Side-chain requirements of a minibinder against a carrier domain

The target is a carrier domain-containing protein from Gammaproteobacteria.

Target sequence: MSDKMTQVRITDFILDRLSAQTHQPKENIDIQLPLANYGVDSIHALSLCAELEEWLNIEIEPTIAWDYPTIAQMAEFLESEVTAASR

Starting minibinder sequence: SNPELEKLKKEVFKAYGEEHVKILDDAEERIKKLVKDEKAREFVLEEFAKFMREGFKLLKDKGKSDERIRRKLKALAPPMIEDLKEKWKKLQ

Folding the sequences together gives this model.
């Protein structure tokens, strides 16, 4: 079952990390646009994956940014994974 | 063939062993089968080597086990190759 507050927190975490990685203010990052639009490459994606794994304490496929290429899609998926792991 | 990739294979063999080098060997074979244009192939091979070197370093620095490093980089290689092929096309 999806927890909207958890999804919001995941979205904000990803925004913070992308803002840091791309040197763009969070307000300039549209969560509905592909991460590639902001110059995110394979290493940025792998780093983000590793940071999310550490924070959420779950295993995440390193291909997540290809499978869920927007912040909104990625956060929705990750919330579902966090919920599944708590069972 | 590609000097950066061969250098990486030697480093990976020393640090991890044959199973991790196999990721690079399999990816090299895949690139050679998928990318027939010589200039494009050399670009993809060199860029692939650079990204994989950073990937090994990043995951090791994050404390991932050798087996987790192997599995993650093996899974990442195919989509990364496709991204590099597309990057070459955009540069033309």
């Amino acid at each position: 079952m999806s927890d909207k507050m958890t999804q919001v927190r995941i979205t904000d975490f990803i925004l913070d990390r992308l803002s840091a990685q791309t040197h763009q203010p969070k307000e300039n990052i549209d969560i509905q646009l592909p991460l590639a639009n902001y110059g995110v490459d394979s290493i940025h994606a792998l780093s983000l994956c590793a940071e999310l794994e550490e924070w959420l304490n779950i295993e995440i496929e390193p291909t997540i940014a290809w499978d869920y290429p927007t912040i909104a899609q990625m956060a929705e998926f990750l919330e579902s994974e966090v919920t599944a792991a708590s069972r | 063939s590609n000097p950066e990739l061969e250098k990486l294979k030697k480093e990976v063999f020393k640090a991890y062993g044959e199973e991790h080098v196999k990721i690079l060997d399999d990816a090299e074979e895949r690139i050679k089968k998928l990318v027939k244009d010589e200039k494009a192939r050399e670009f993809v091979l060199e860029e692939f080597a650079k990204f994989m070197r950073e990937g090994f370093k990043l995951l090791k620095d994050k404390g991932k086990s050798d087996e987790r490093i192997r599995r993650k980089l093996k899974a990442l290689a195919p989509p990364m190759i496709e991204d590099l092929k597309e990057k070459w096309k955009k540069l033309q």

Every structure, and every gain, loss or lack of change, is computed rather than measured.

The first candidate carries E54Q+D83S, and predicted affinity increases. On binder helix 3, Gln54 rests against target Ile43 as the glutamate did. On helix 4, Ser83 keeps the aspartate's hydrogen bond to target Trp66 but not its packing. Both mutations remove negative charge, which may suit this acidic target, although neither can be credited alone. The pair becomes the running best.

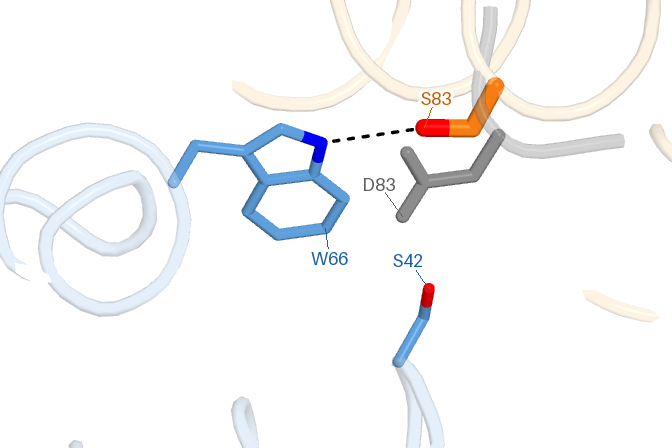
D83S, with the old side chain in gray, the new one in orange, and target Ser42 and Trp66 in blue. Only one of the repeated predictions is pictured each time, with dashes for its possible hydrogen bonds; the description keeps to bonds found in a majority of the models.

With L76F, the design is predicted to bind worse. Leu76, on binder helix 4, lies against target Leu46, Pro62, Thr63 and Trp66. Phenylalanine trades Thr63 for Ser42, which binder Phe51 stops touching. This largely hydrophobic patch may accommodate leucine more easily than a rigid ring, and Leu76 stays.

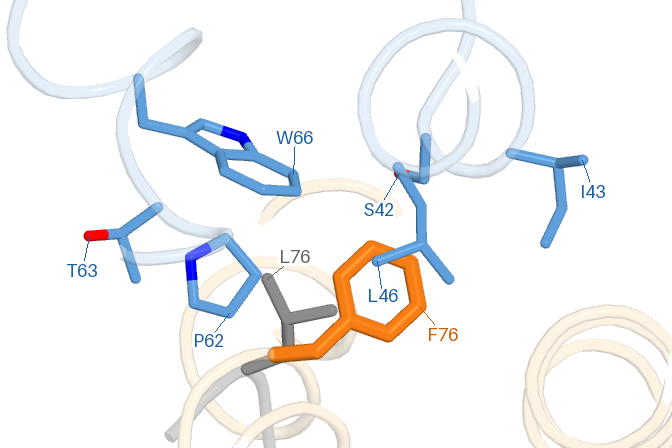
L76F among target Ser42, Leu46, Pro62, Thr63 and Trp66.

The predicted effect of P79D+S83D is negative. Binder position 79 still touches target Trp66, while Asp83 leans on that ring and hydrogen-bonds to target Ser42 instead. Placing carboxylates beside an aromatic surface on an acidic target is plausibly costly, and neither mutation is kept.

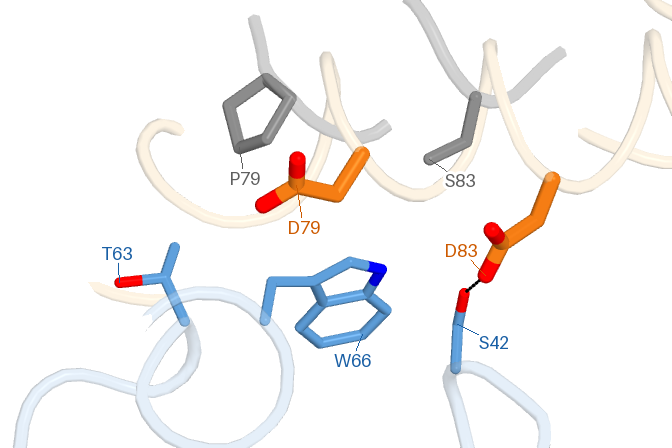
P79D+S83D beside target Ser42, Thr63 and Trp66.

A75V is expected to give a weaker binder. Alanine and valine at this helix 4 position both meet target Pro62, so the added bulk finds no new partner. Crowding or valine's lower helix propensity could be responsible, and alanine is retained.

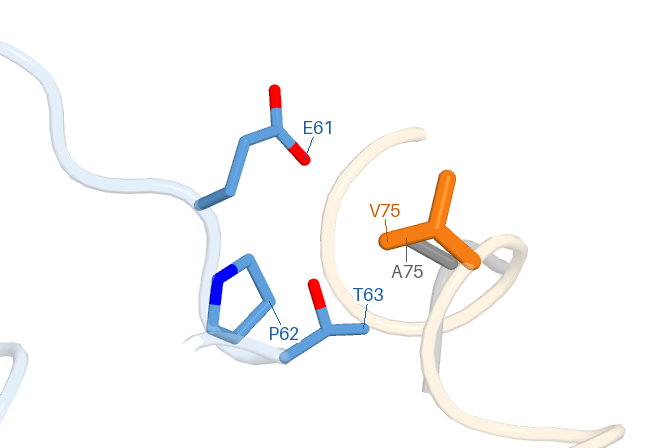
A75V near target Glu61, Pro62 and Thr63.

The F51Q candidate is predicted to bind more tightly. On binder helix 3, phenylalanine covers target Ser42 and Ile43, whereas glutamine touches only Ile43. Binder Lys62 regains a salt bridge to target Glu54 that the first candidate lost, and binder Leu76 loses contact with target Pro62 and Thr63. These shifts do not clearly explain the gain, though an amide may suit this partly polar spot. The candidate becomes the running best.

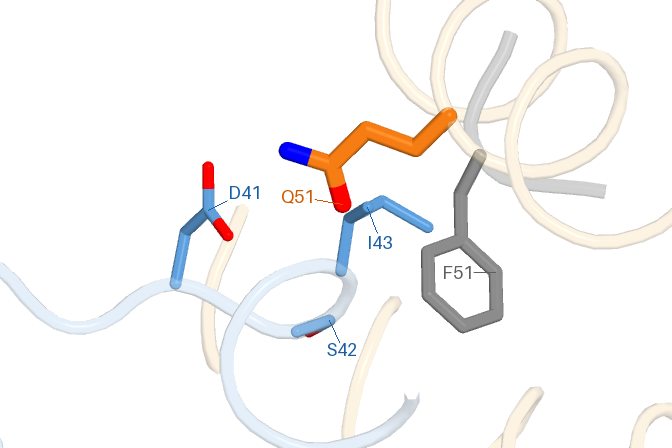
F51Q beside target Asp41, Ser42 and Ile43.

K85R leaves predicted affinity essentially unchanged. Neither lysine nor arginine at this helix 4 position makes lasting contact with the target, and the charge is conserved. The running best stays as it is.

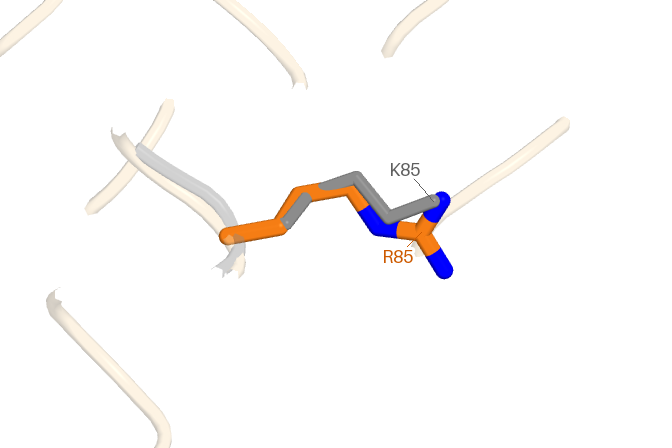
K85R, with no target residue near enough to draw.

For L76S+M80W, predicted affinity decreases sharply. Binder Ser76 gives up the leucine's contacts with target Leu46 and Trp66 and only grazes Pro62. A turn further along, Trp80 extends the methionine's contact with target Ser42 to Ile43 and Leu46. Lost hydrophobic burial, crowding by the indole, or both may be at work, and the pair is discarded.

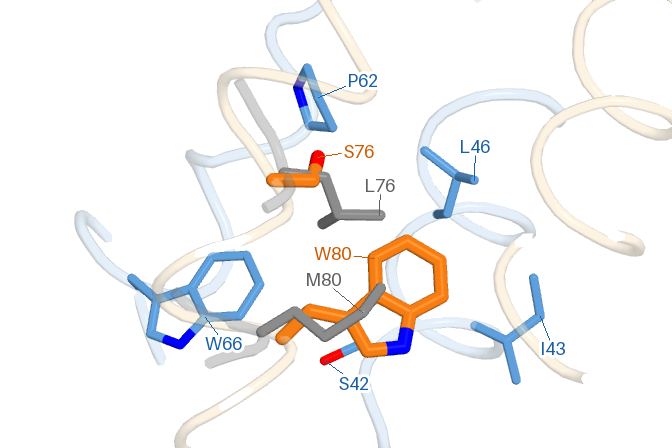
L76S+M80W facing target Ser42, Ile43, Leu46, Pro62 and Trp66.

The predicted effect of V35T is neutral. This binder loop position has no stable partner on the target with either side chain, so the new hydroxyl presumably adds nothing to the interface. Valine remains.

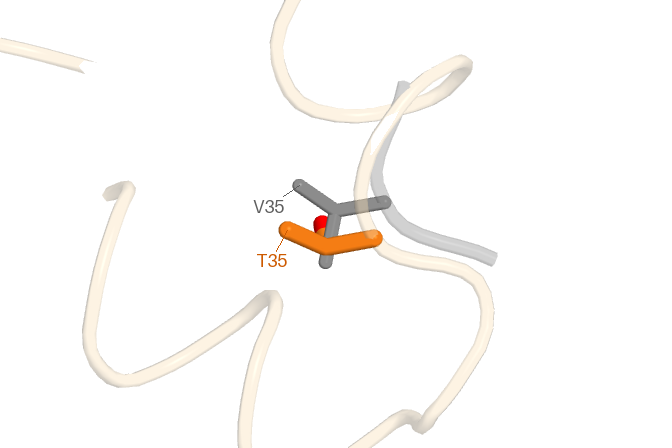
V35T, with no target residue within drawing range.

K72R is expected to make a much weaker binder. Lys72, on binder helix 4, forms a salt bridge with target Glu53, donates a hydrogen bond to the Ile60 backbone and lies along Pro62. Arginine keeps Glu53 and Pro62 and adds a bridge to Glu61, but loses the backbone bond. Nearby, binder Arg68 replaces Arg71 at target Glu59, and binder Ala75 leaves target Pro62. The placement of lysine's compact ammonium group seems to matter more than additional charge pairing, and lysine is kept.

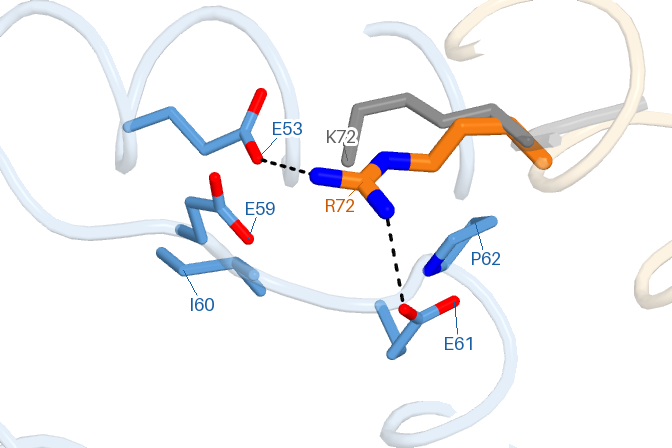
K72R among target Glu53, Glu59, Ile60, Glu61 and Pro62.

With L58H+S83W, the design is predicted to bind far worse. On binder helix 3, His58 preserves the leucine's contacts with target Leu46 and Ser47, but with a more polar side chain. Binder Trp83 touches target Asp41 and forfeits the serine's hydrogen bond to Trp66, while binder Ala75 again leaves target Pro62. Either mutation could account for the loss, and neither is carried forward.

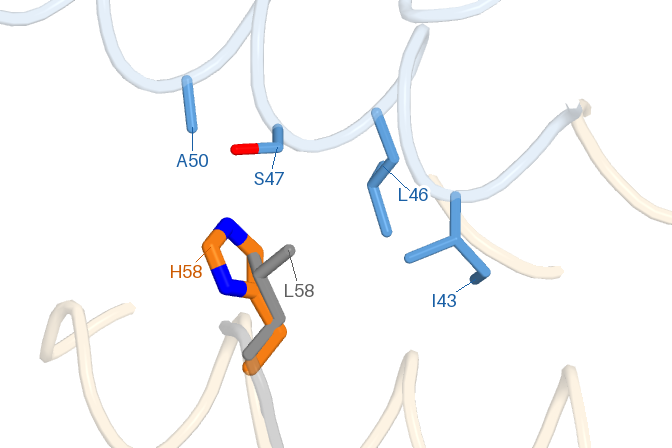
L58H near target Ile43, Leu46, Ser47 and Ala50.

Q51A+A75G has a strongly negative predicted effect. Binder Ala51 still reaches target Ile43, but Gly75 lacks the methyl group that met target Pro62 and merely brushes Thr63. Glycine may also loosen helix 4, though its share cannot be separated from that of the missing amide at position 51. Both mutations are dropped.

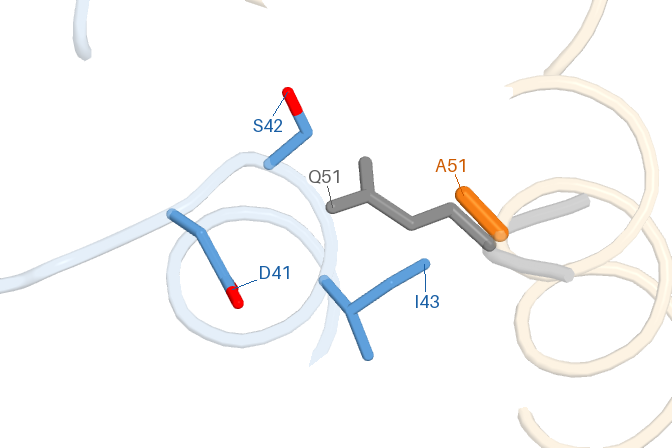
Q51A next to target Asp41, Ser42 and Ile43.

The R71N+L76Y candidate is predicted to bind much more weakly. Binder Asn71 loses the arginine's salt bridge to target Glu59, which binder Arg68 and Lys72 take up. Binder Tyr76 keeps target Leu46 and Trp66, adds Ser42 and Pro62, and hydrogen-bonds to the backbone of Ser42 and Ile43. However, binder Gln51 and Leu59 part from target Ile43 and Leu46, respectively, suggesting that the ring displaces helix 3. The running best is unchanged.

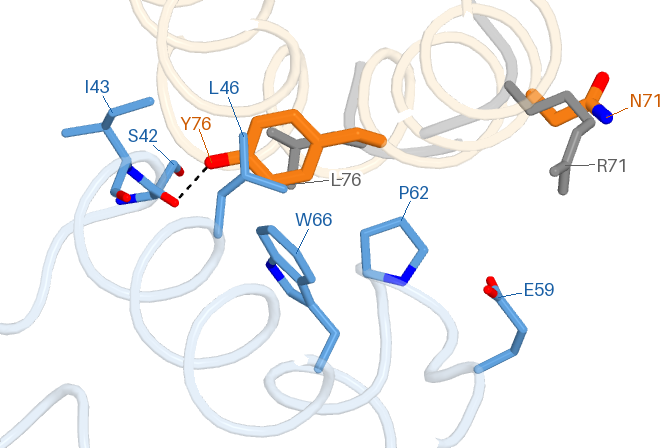
R71N+L76Y with target Ser42, Ile43, Leu46, Glu59, Pro62 and Trp66.

With K64Y+K85R, predicted affinity increases. In the binder loop between helices 3 and 4, Tyr64 replaces the lysine's salt bridge to target Glu53 with a hydrogen bond and settles against target Ala50. Binder Lys72 gains a bridge to target Glu59, and binder Leu76 recovers target Pro62. Arg85 still has no steady partner and was neutral alone, so the gain probably comes from tyrosine's combination of nonpolar surface and hydroxyl. Both mutations enter the running best.

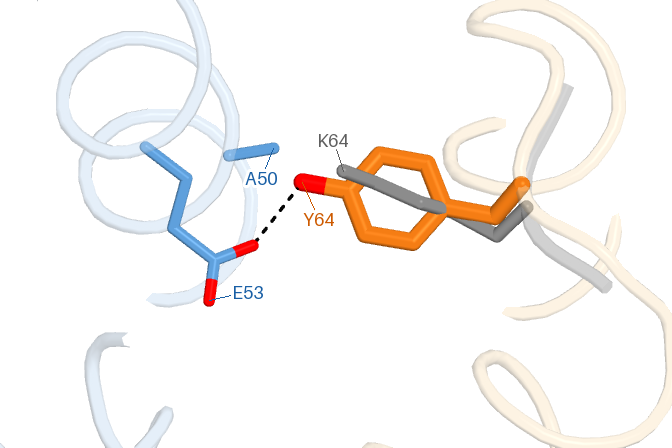
K64Y beside target Ala50 and Glu53.

The L59I candidate is predicted to bind worse. Both isomers touch target Leu46 from binder helix 3, so the contacts offer no explanation. Branching next to the backbone may fit the helix less well, and leucine stays.

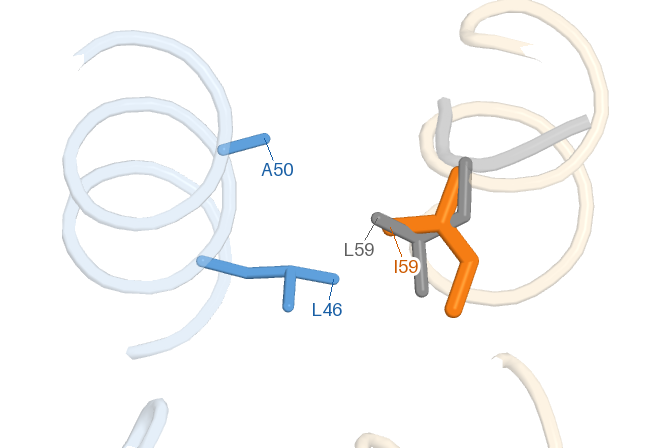
L59I near target Leu46 and Ala50.

For A75W, the predicted effect is negative. The binder's tryptophan maintains the contact with target Pro62 and also reaches Glu61. As with valine, a larger side chain brings no benefit, which suggests limited room against this target loop. The mutation is not kept.

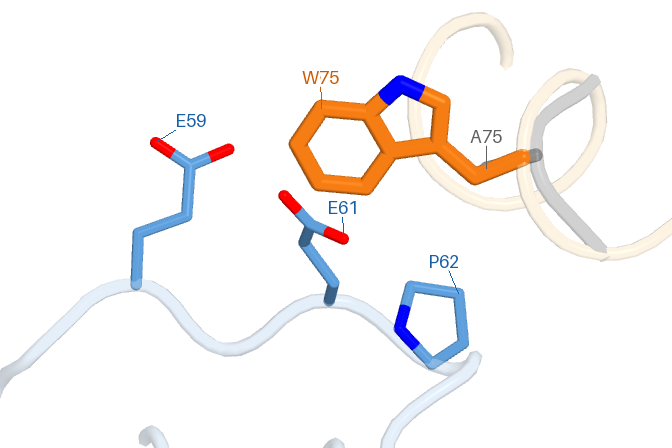
A75W alongside target Glu59, Glu61 and Pro62.

L58S+K72Y is expected to yield a far weaker binder. The complex cannot be modelled reliably, so the new contacts are unknown. The mutations remove both the binder leucine that meets target Ser47 and the lysine that engages target Glu53, Glu59, Ile60 and Pro62. Losing these supports on both helices plausibly undermines the interface, and the pair is set aside.

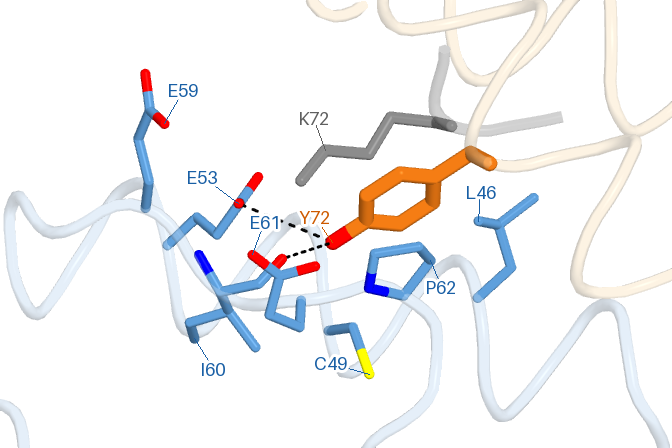
K72Y with target Glu53, Glu59, Ile60, Pro62 and their neighbours.

Predicted affinity decreases with L58D+S83D. Binder Asp58 loses the leucine's contact with target Ser47 and only skims Ile43, while binder Asp83 keeps the hydrogen bond to target Trp66 and adds packing against it. Lost nonpolar contact and added negative charge are both possible causes, and neither mutation is adopted.

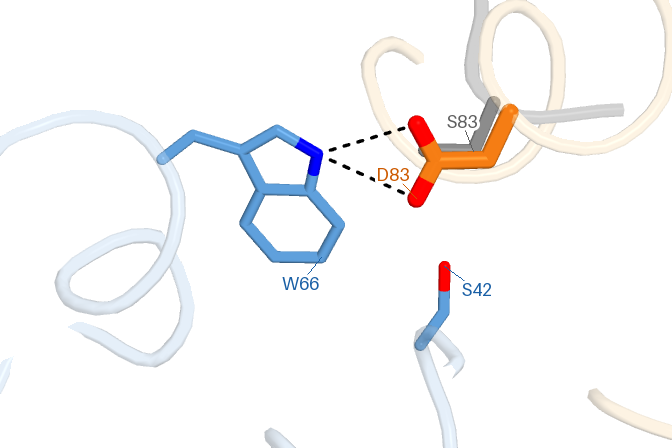
S83D beside target Ser42 and Trp66.

The best design overall therefore carries F51Q+E54Q+K64Y+D83S+K85R. It is predicted to bind far more tightly than the starting design, through a confidently modelled interface.

Final sequence: SNPELEKLKKEVFKAYGEEHVKILDDAEERIKKLVKDEKAREFVLEEFAKQMRQGFKLLKDKGYSDERIRRKLKALAPPMIESLREKWKKLQ

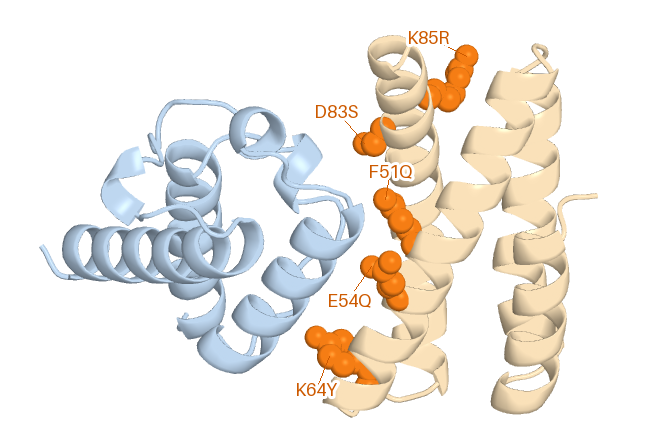
The final complex, with the target in pale blue, the binder in pale orange and the side chains that differ from the start as orange spheres.

Against this target, the predictions favor a binder with modestly sized nonpolar side chains at the centre of the interface. On helix 4, Leu76 covers target Leu46, Pro62 and Trp66, flanked by Ala75 at target Pro62, Pro79 at target Trp66 and Met80 at target Ser42. On helix 3, Leu58 and Leu59 meet target Ser47 and Leu46. The acidic side of the site calls for binder Lys72, which joins salt bridges to a backbone hydrogen bond, supported by Lys62 and Arg68, with Tyr64 spanning target Ala50 and Glu53. Neutral polar residues are favored elsewhere, with binder Gln51 and Gln54 at target Ile43 and binder Ser83 at target Trp66, although positions 54 and 83 were never varied alone.

The predictions disfavor arginine at binder position 72, an aromatic ring at 76, enlargement of Ala75 and isoleucine at 59. Paired mutations argue, less directly, against aspartate at 58, 79 or 83 and against shrinking residues 75 and 76. Extra contacts often fail to improve predicted affinity, so fit appears to matter more here than reach.